# Side-chain swaps in a nanobody against a DUF2750 protein

The site on this DUF2750 domain-containing protein from Xanthomonadales poses a mixed chemical problem. Tryptophans and other nonpolar residues lie among arginines, lysine and aspartate, so a binder must cover greasy surface while accommodating nearby charges. All structures and outcomes here are computational predictions, untested by experiment.

Target: MTYALDRAQFERISSLSANARFEEFVSRTTLHQQLWGLRSANGWAVVDAEGDDCFPVWPHPDFAAAWAVGDLADCTPQAIALEAWLTRWTPGMEKDGTLVLVFPTNDDDDEGMVMSASELEDALLGAMGGR

Starting nanobody: EVQLVESGGGLVQPGGSLRLSCAASGFPFPLYRDSWVRQAPGKGLEWVSYIENPFDYINYADSVKGRFTISRDNSKNTLYLQMNSLRAEDTASYYCARSGIFLGGSPVWGQGTLVTVSS

Modelled complex:
Amino acid sequence: MTYALDRAQFERISSLSANARFEEFVSRTTLHQQLWGLRSANGWAVVDAEGDDCFPVWPHPDFAAAWAVGDLADCTPQAIALEAWLTRWTPGMEKDGTLVLVFPTNDDDDEGMVMSASELEDALLGAMGGR
Amino acid sequence: EVQLVESGGGLVQPGGSLRLSCAASGFPFPLYRDSWVRQAPGKGLEWVSYIENPFDYINYADSVKGRFTISRDNSKNTLYLQMNSLRAEDTASYYCARSGIFLGGSPVWGQGTLVTVSS
Repeated sequence: MTYALDRAQFERISSLSANARFEEFVSRTTLHQQLWGLRSANGWAVVDAEGDDCFPVWPHPDFAAAWAVGDLADCTPQAIALEAWLTRWTPGMEKDGTLVLVFPTNDDDDEGMVMSASELEDALLGAMGGR
Repeated sequence: EVQLVESGGGLVQPGGSLRLSCAASGFPFPLYRDSWVRQAPGKGLEWVSYIENPFDYINYADSVKGRFTISRDNSKNTLYLQMNSLRAEDTASYYCARSGIFLGGSPVWGQGTLVTVSS
């Protein structure tokens, strides 16, 4: 179930550093057992970050929707169950060579952490074990 | 390289059923969309259905909802289309296609299998 997010929380969390947003993503995703990407009728959005194709992810659809501008304006947020992410997306993305862009914002100086699907898996599993 | 081969087409009476298969071979995309697209004689292409890996993402054209079911057997790398309650307007060549799930890719197409629904 998607958690409640009011405007003040949205603004505060969006203003965090990339590292702090990564921690927020891991915390929310493991608690609510879901994460969000962007898709249109023709497929899932991927972007070039640091010279690599990266799949952007968020802990809540409002953050994803705020990022869906310009070339991505026809995309809408779509939930991915954490179980599906860990068992199907992660192995597929590792084989594909597609990286993950965690919780990007429109801030040019601190847009988001980039990592492999397996690196994100390690963080998610670590957070689940630390509960 | 991915290659797709359709089978299972044929002649069937209205109200009948057929199951189409699409066998995939070659280098598979790890995250992909498999689609069925049809072309009636003298008409353009009409998208029918797709299924994405993960299989939670299935969709159908309105004209086939409730009558057609797309499915996939990953152990055989085979896509299926179960067609029930067939109508004359379902007569077409049926093609399968595979693409990556990310925007901007181009699909690989099979060569088609003919379905004729006639009394």

Numbering is sequential along each chain and follows no antibody scheme. Swaps are always in the nanobody, and each variant is compared with the working design, the best so far.

## L31F + P54R + D56Y + I101F

In the starting nanobody, Leu31 rests on the target's Gly92 and Met93, Pro54 on its Arg88, and Ile101 on its Trp44 and Trp89, while Asp56 has no steady partner. Swapping all four brings a large predicted loss. No reliable pose emerges; the added bulk may crowd the interface, but no single swap can be blamed.

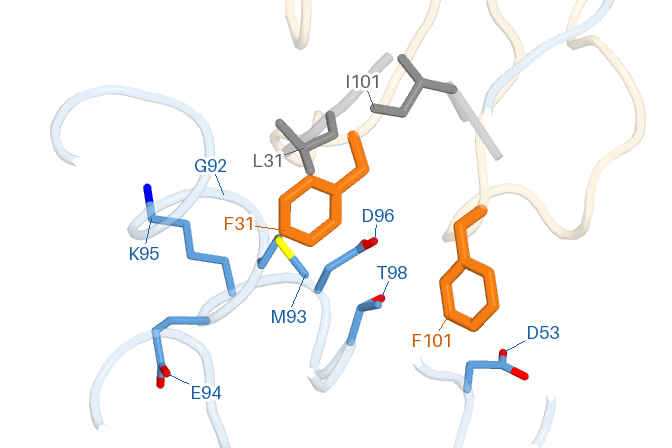
L31F and I101F, laid onto the earlier pose near target Gly92 and Met93, with old side chains gray, new ones orange and target residues blue. In every panel, a dashed line is a polar contact in that particular model; the description keeps to bonds found in a majority of the models.

## Y50F

Tyr50, in CDR2, hydrogen-bonds to the target's Arg39. With phenylalanine, predicted affinity is essentially unchanged, and tyrosine stays. The new ring only grazes target Ala41, suggesting that the lost bond contributes little.

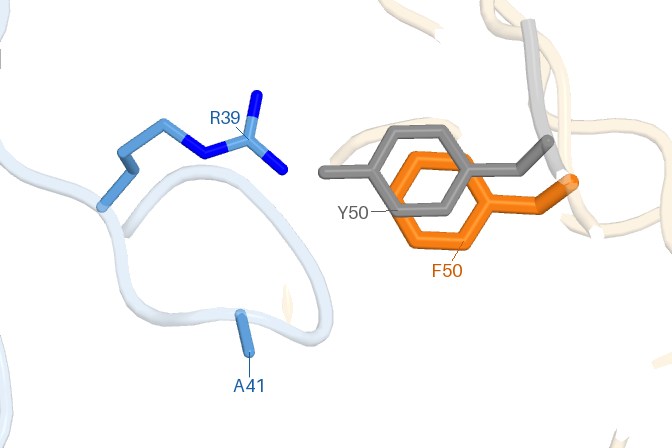
Y50F beside target Arg39 and Ala41.

## P54V

Pro54, also in CDR2, lies against target Arg88. The valine variant is more likely to bind, by the model, and becomes the working design. Val54 packs against both Arg88 and Trp89 and forms a backbone hydrogen bond to the latter, while the nanobody's Phe55 settles onto target Trp44 and Gln78. Releasing proline's ring constraint probably lets the loop fit more closely.

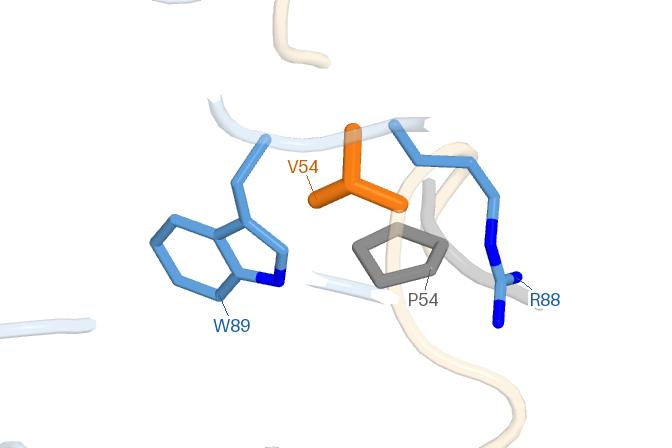
P54V beside target Arg88 and Trp89.

## Y50H

Histidine now replaces Tyr50, the partner of target Arg39. Predicted affinity is lower, and the swap is dropped. His50 loses the hydrogen bond and brushes target Ala41, just as phenylalanine does, so the contacts do not explain the difference.

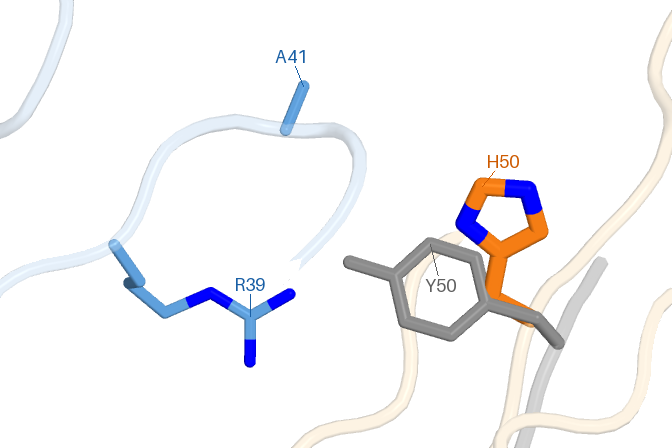
Y50H beside target Arg39 and Ala41.

## V54L

Val54, which sits against target Arg88 and Trp89, is lengthened by one carbon. The result is a large predicted loss. Leucine touches the same residues, but its backbone bond moves to Arg88, and nanobody Phe55 leaves target Gln78. The longer side chain apparently displaces the loop.

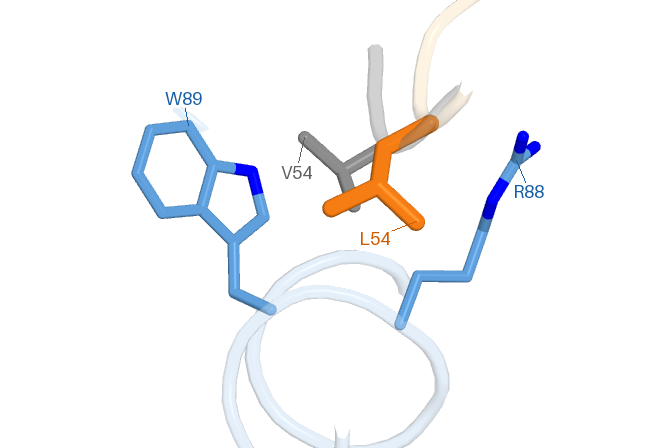
V54L beside target Arg88 and Trp89.

## L31F

Leu31, in CDR1, covers Gly92 and Met93 on a target helix. With phenylalanine as the only change, the nanobody is much less likely to bind, by the model. The ring additionally reaches target Trp89, but Val54 loses its backbone bond to that residue and Tyr50 its bond to target Arg39. Extra bulk here seems to unsettle CDR2.

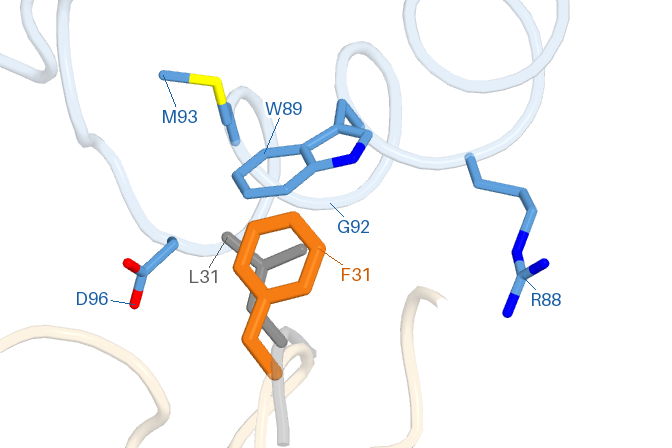
L31F beside target Trp89, Gly92 and Met93.

## I101A

Ile101, in CDR3, packs against target Trp44 and Trp89 and pairs backbone to backbone with Trp44. Alanine makes predicted affinity far lower, and the model cannot place the nanobody with confidence. Since alanine could still form the backbone bond, the missing nonpolar bulk is the likely cause.

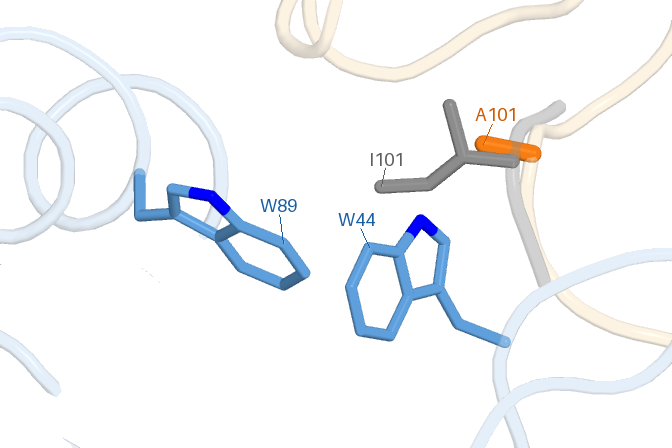
I101A beside target Trp44 and Trp89.

## L31Y + Y50F + N53I + F102I

Leu31 contacts the target helix, Tyr50 bonds to target Arg39, Asn53 grazes target Arg88, and Phe102 nestles among the target's Trp44, Val46, Phe55 and Thr98. Together the swaps cause a large predicted loss and leave no dependable pose. Tyr31 is a suspect, given the result with phenylalanine, but shrinking Phe102 could also matter.

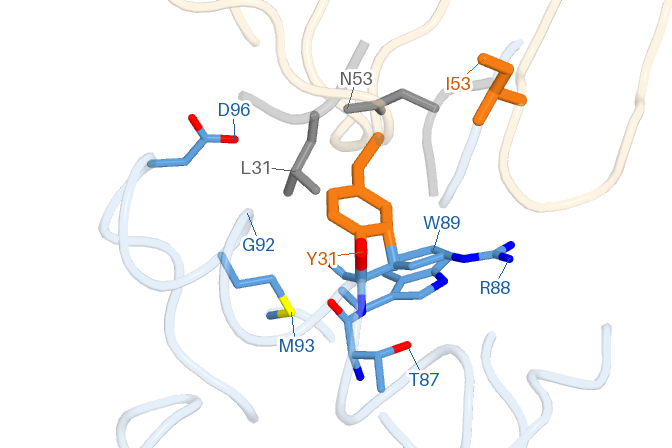
L31Y and N53I near target Arg88, Trp89, Gly92 and Met93.

## P28E + P30G + Y50S + L103I

Pro28 has no stable contact, Pro30 leans on target Gly92, Lys95 and Asp96, and Tyr50 bonds to target Arg39. Leu103 runs along target Asn42 to Ala45, pairing with the Trp44 backbone. Predicted affinity is higher, and all four swaps enter the working design.

The backbones of Gly30 and Leu31 now hydrogen-bond to target Asp96, and Leu31 reaches Trp89. Glu28 skims Lys95, Ser50 has no steady partner, and Ile103 keeps the backbone pairing but leaves Ala45. Removing the prolines may free CDR1 to approach Asp96, although no swap is isolated.

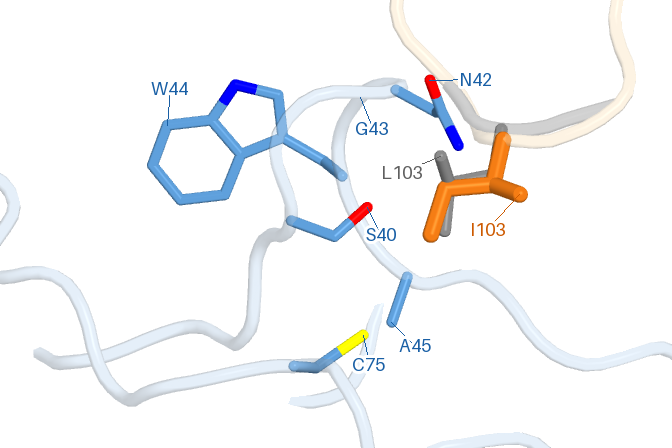
L103I beside target Asn42, Gly43, Trp44 and Ala45.

## E28Q + F29Y + N53D + F102W

Glu28 and Phe29 lightly touch the target around Lys95, Asn53 grazes its Arg88, and Phe102 occupies the nonpolar patch by its Trp44. This variant is about as likely to bind, by the model, and is not kept.

Asp53 forms a salt bridge with Arg88, while Trp102 extends to target Trp89 and Met93 and hydrogen-bonds to Asp96. However, nanobody Asp56 gives up the salt bridge it has by now formed with Arg88, Leu31 leaves Met93, and Val54 loses its backbone bond. Gains and losses may cancel.

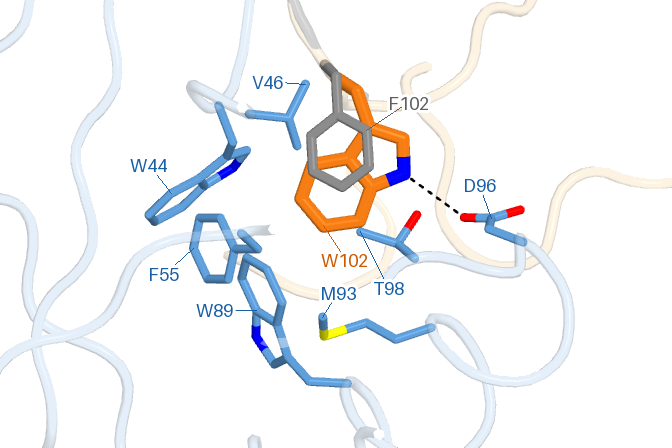
F102W among target Trp44, Val46, Phe55, Trp89, Met93 and Asp96.

## F102D

Aspartate replaces Phe102, whose ring meets the target's Trp44, Val46, Phe55 and Thr98. A large predicted loss follows, with no credible pose. A short, charged side chain would probably leave this patch unfilled and be costly to strip of water.

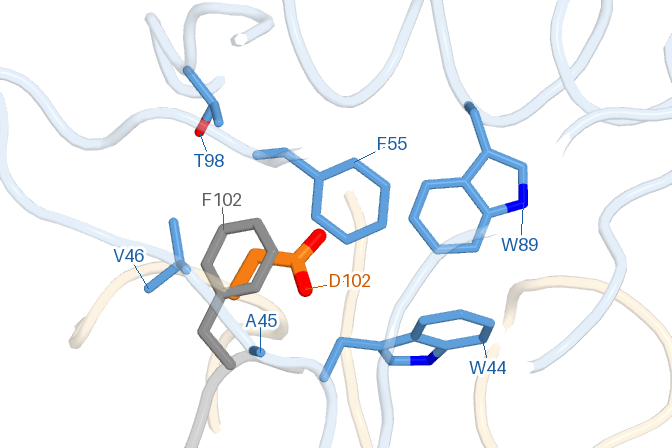
F102D, laid onto the earlier pose, near target Trp44, Val46, Phe55 and Thr98.

## F55D

The nanobody's Phe55 lies on target Trp44 and Gln78. With aspartate, predicted affinity holds roughly level, and the swap is not adopted. Asp55 only brushes target Arg88 and Val54 loses its backbone bond, while nanobody Tyr57 gains packing on target Arg39. The ring therefore seems dispensable, perhaps because its neighbor compensates.

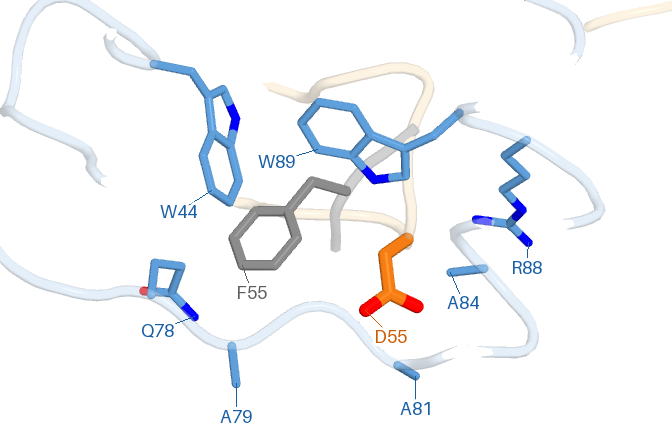
F55D near target Trp44, Gln78 and Arg88.

## F29N

Phe29, in CDR1, makes only glancing contact with target Lys95 and Asp96. Asparagine gives a predicted gain and is carried forward. Its contacts are equally faint; elsewhere, nanobody Phe55 gains target Arg39 and Leu31 loses target Trp89. These shifts offer no clear explanation.

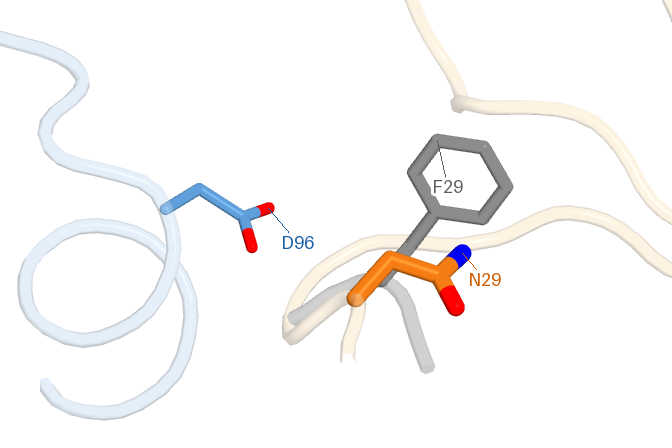
F29N near target Asp96.

## L31I + F55Y + I101V + F102Y

Leu31 sits on the target helix, nanobody Phe55 on target Arg39, Trp44 and Gln78, Ile101 on both target tryptophans, and Phe102 in the adjoining patch. With these conservative swaps, predicted affinity is far lower. Ile31 adds contact with Trp89, and Tyr55 bonds to Gln78 but leaves Arg39. Val101 no longer reaches Trp89, and Tyr102 loses target Thr98. Looser CDR3 packing is a plausible cause, though the swaps cannot be separated.

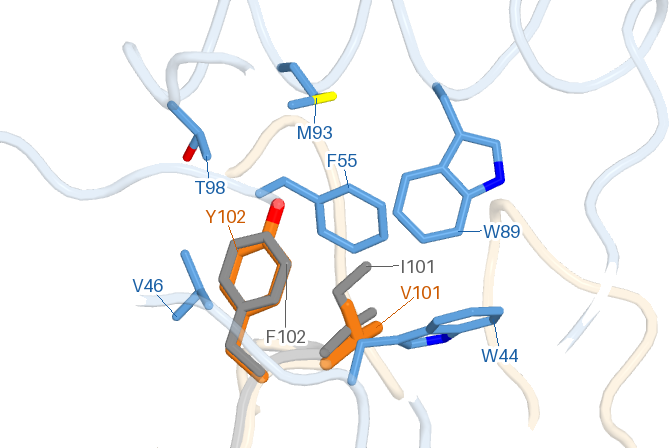
F102Y and I101V near target Trp44, Val46, Phe55, Trp89 and Thr98.

## L31W

Leu31 packs on target Gly92 and Met93, with its backbone bonded to Asp96. The tryptophan variant is far less likely to bind, by the model. Trp31 reaches target Trp89, but Val54 loses its hold there, and the backbone bonds from positions 30 and 31 to Asp96 disappear. As with phenylalanine, a large ring seems to push neighboring residues out of place.

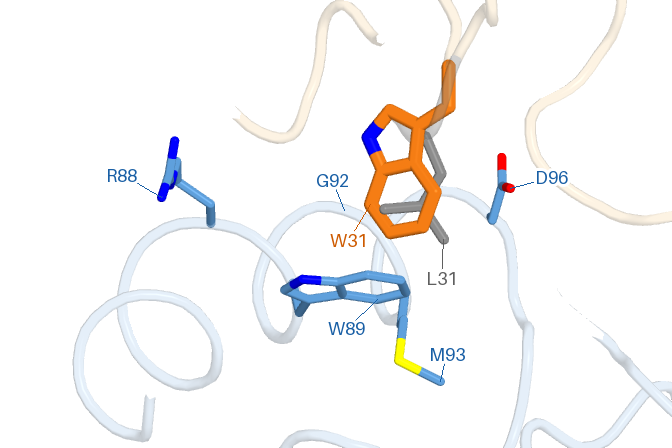
L31W beside target Trp89, Gly92, Met93 and Asp96.

## D56G

Asp56, in CDR2, forms a salt bridge with target Arg88. Glycine brings a large predicted loss. It has no lasting contact, and nanobody Phe55 slips off target Arg39. The missing charge pair probably matters, and glycine may also loosen the loop.

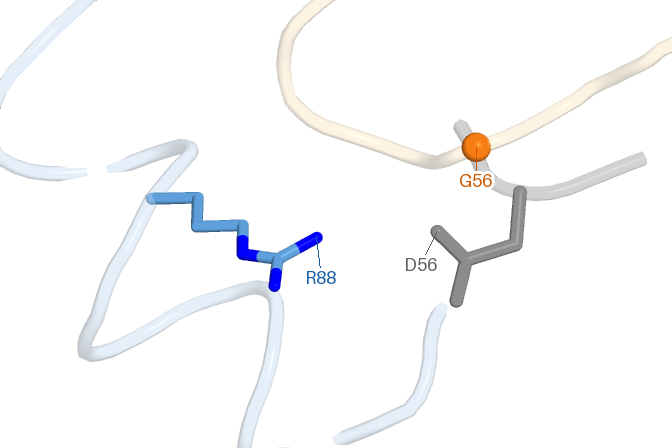
D56G near target Arg88.

## I101K

Lysine replaces Ile101 against target Trp44 and Trp89. Predicted affinity is much lower, and no pose is well defined. Lysine can interact favorably with aromatic rings, but here a flexible, charged chain seems a poor substitute for branched nonpolar packing.

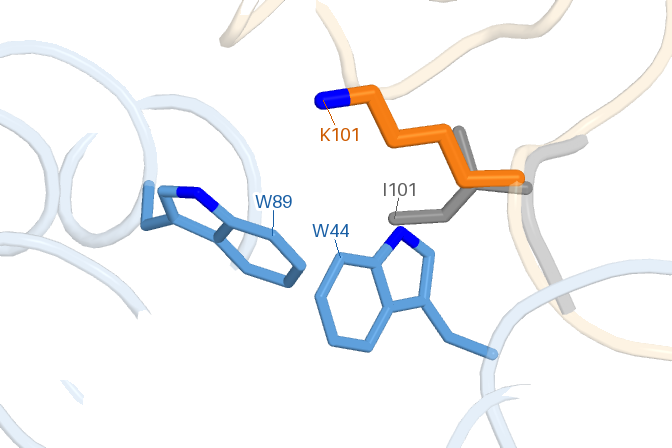
I101K beside target Trp44 and Trp89.

## What the predictions favor

The best design carries P28E + F29N + P30G + Y50S + P54V + L103I. Its interface is confidently modelled, and its predicted affinity is far higher than that of the starting nanobody.

Final nanobody: EVQLVESGGGLVQPGGSLRLSCAASGFENGLYRDSWVRQAPGKGLEWVSSIENVFDYINYADSVKGRFTISRDNSKNTLYLQMNSLRAEDTASYYCARSGIFIGGSPVWGQGTLVTVSS

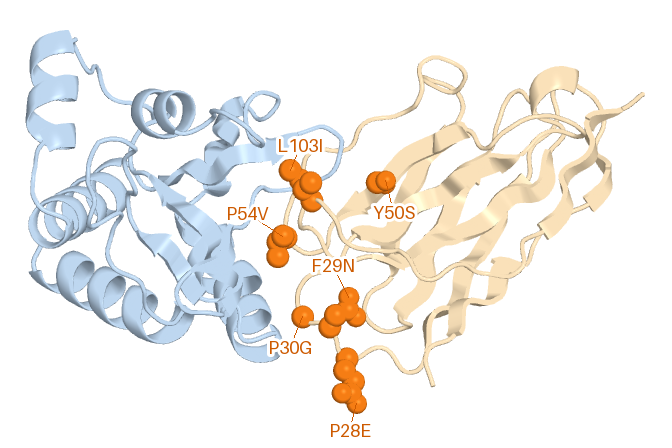
The final complex, with the target pale blue, the nanobody pale orange and side chains that differ from the start as orange spheres.

The predictions favor a nonpolar CDR3 built around target Trp44. Isoleucine at 101 spans Trp44 and Trp89, phenylalanine at 102 fills the adjacent patch, and the backbones of 101 and 103 pair with Trp44. Tryptophan at 102 and leucine at 103 also appear compatible.

In CDR2, the model prefers compact valine at 54 and aspartate at 56 opposite target Arg88. Glu52 pairs with target Arg39 and bonds to Trp44, though it is never varied. Positions 50 and 55 seem less demanding, despite the predicted loss with His50. In CDR1, the favored arrangement has asparagine at 29, leucine at 31, and the backbones of 30 and 31 bonded to target Asp96.

The swaps to avoid, by these predictions, are large rings at 31, leucine at 54, glycine at 56, alanine or lysine at 101, and aspartate at 102.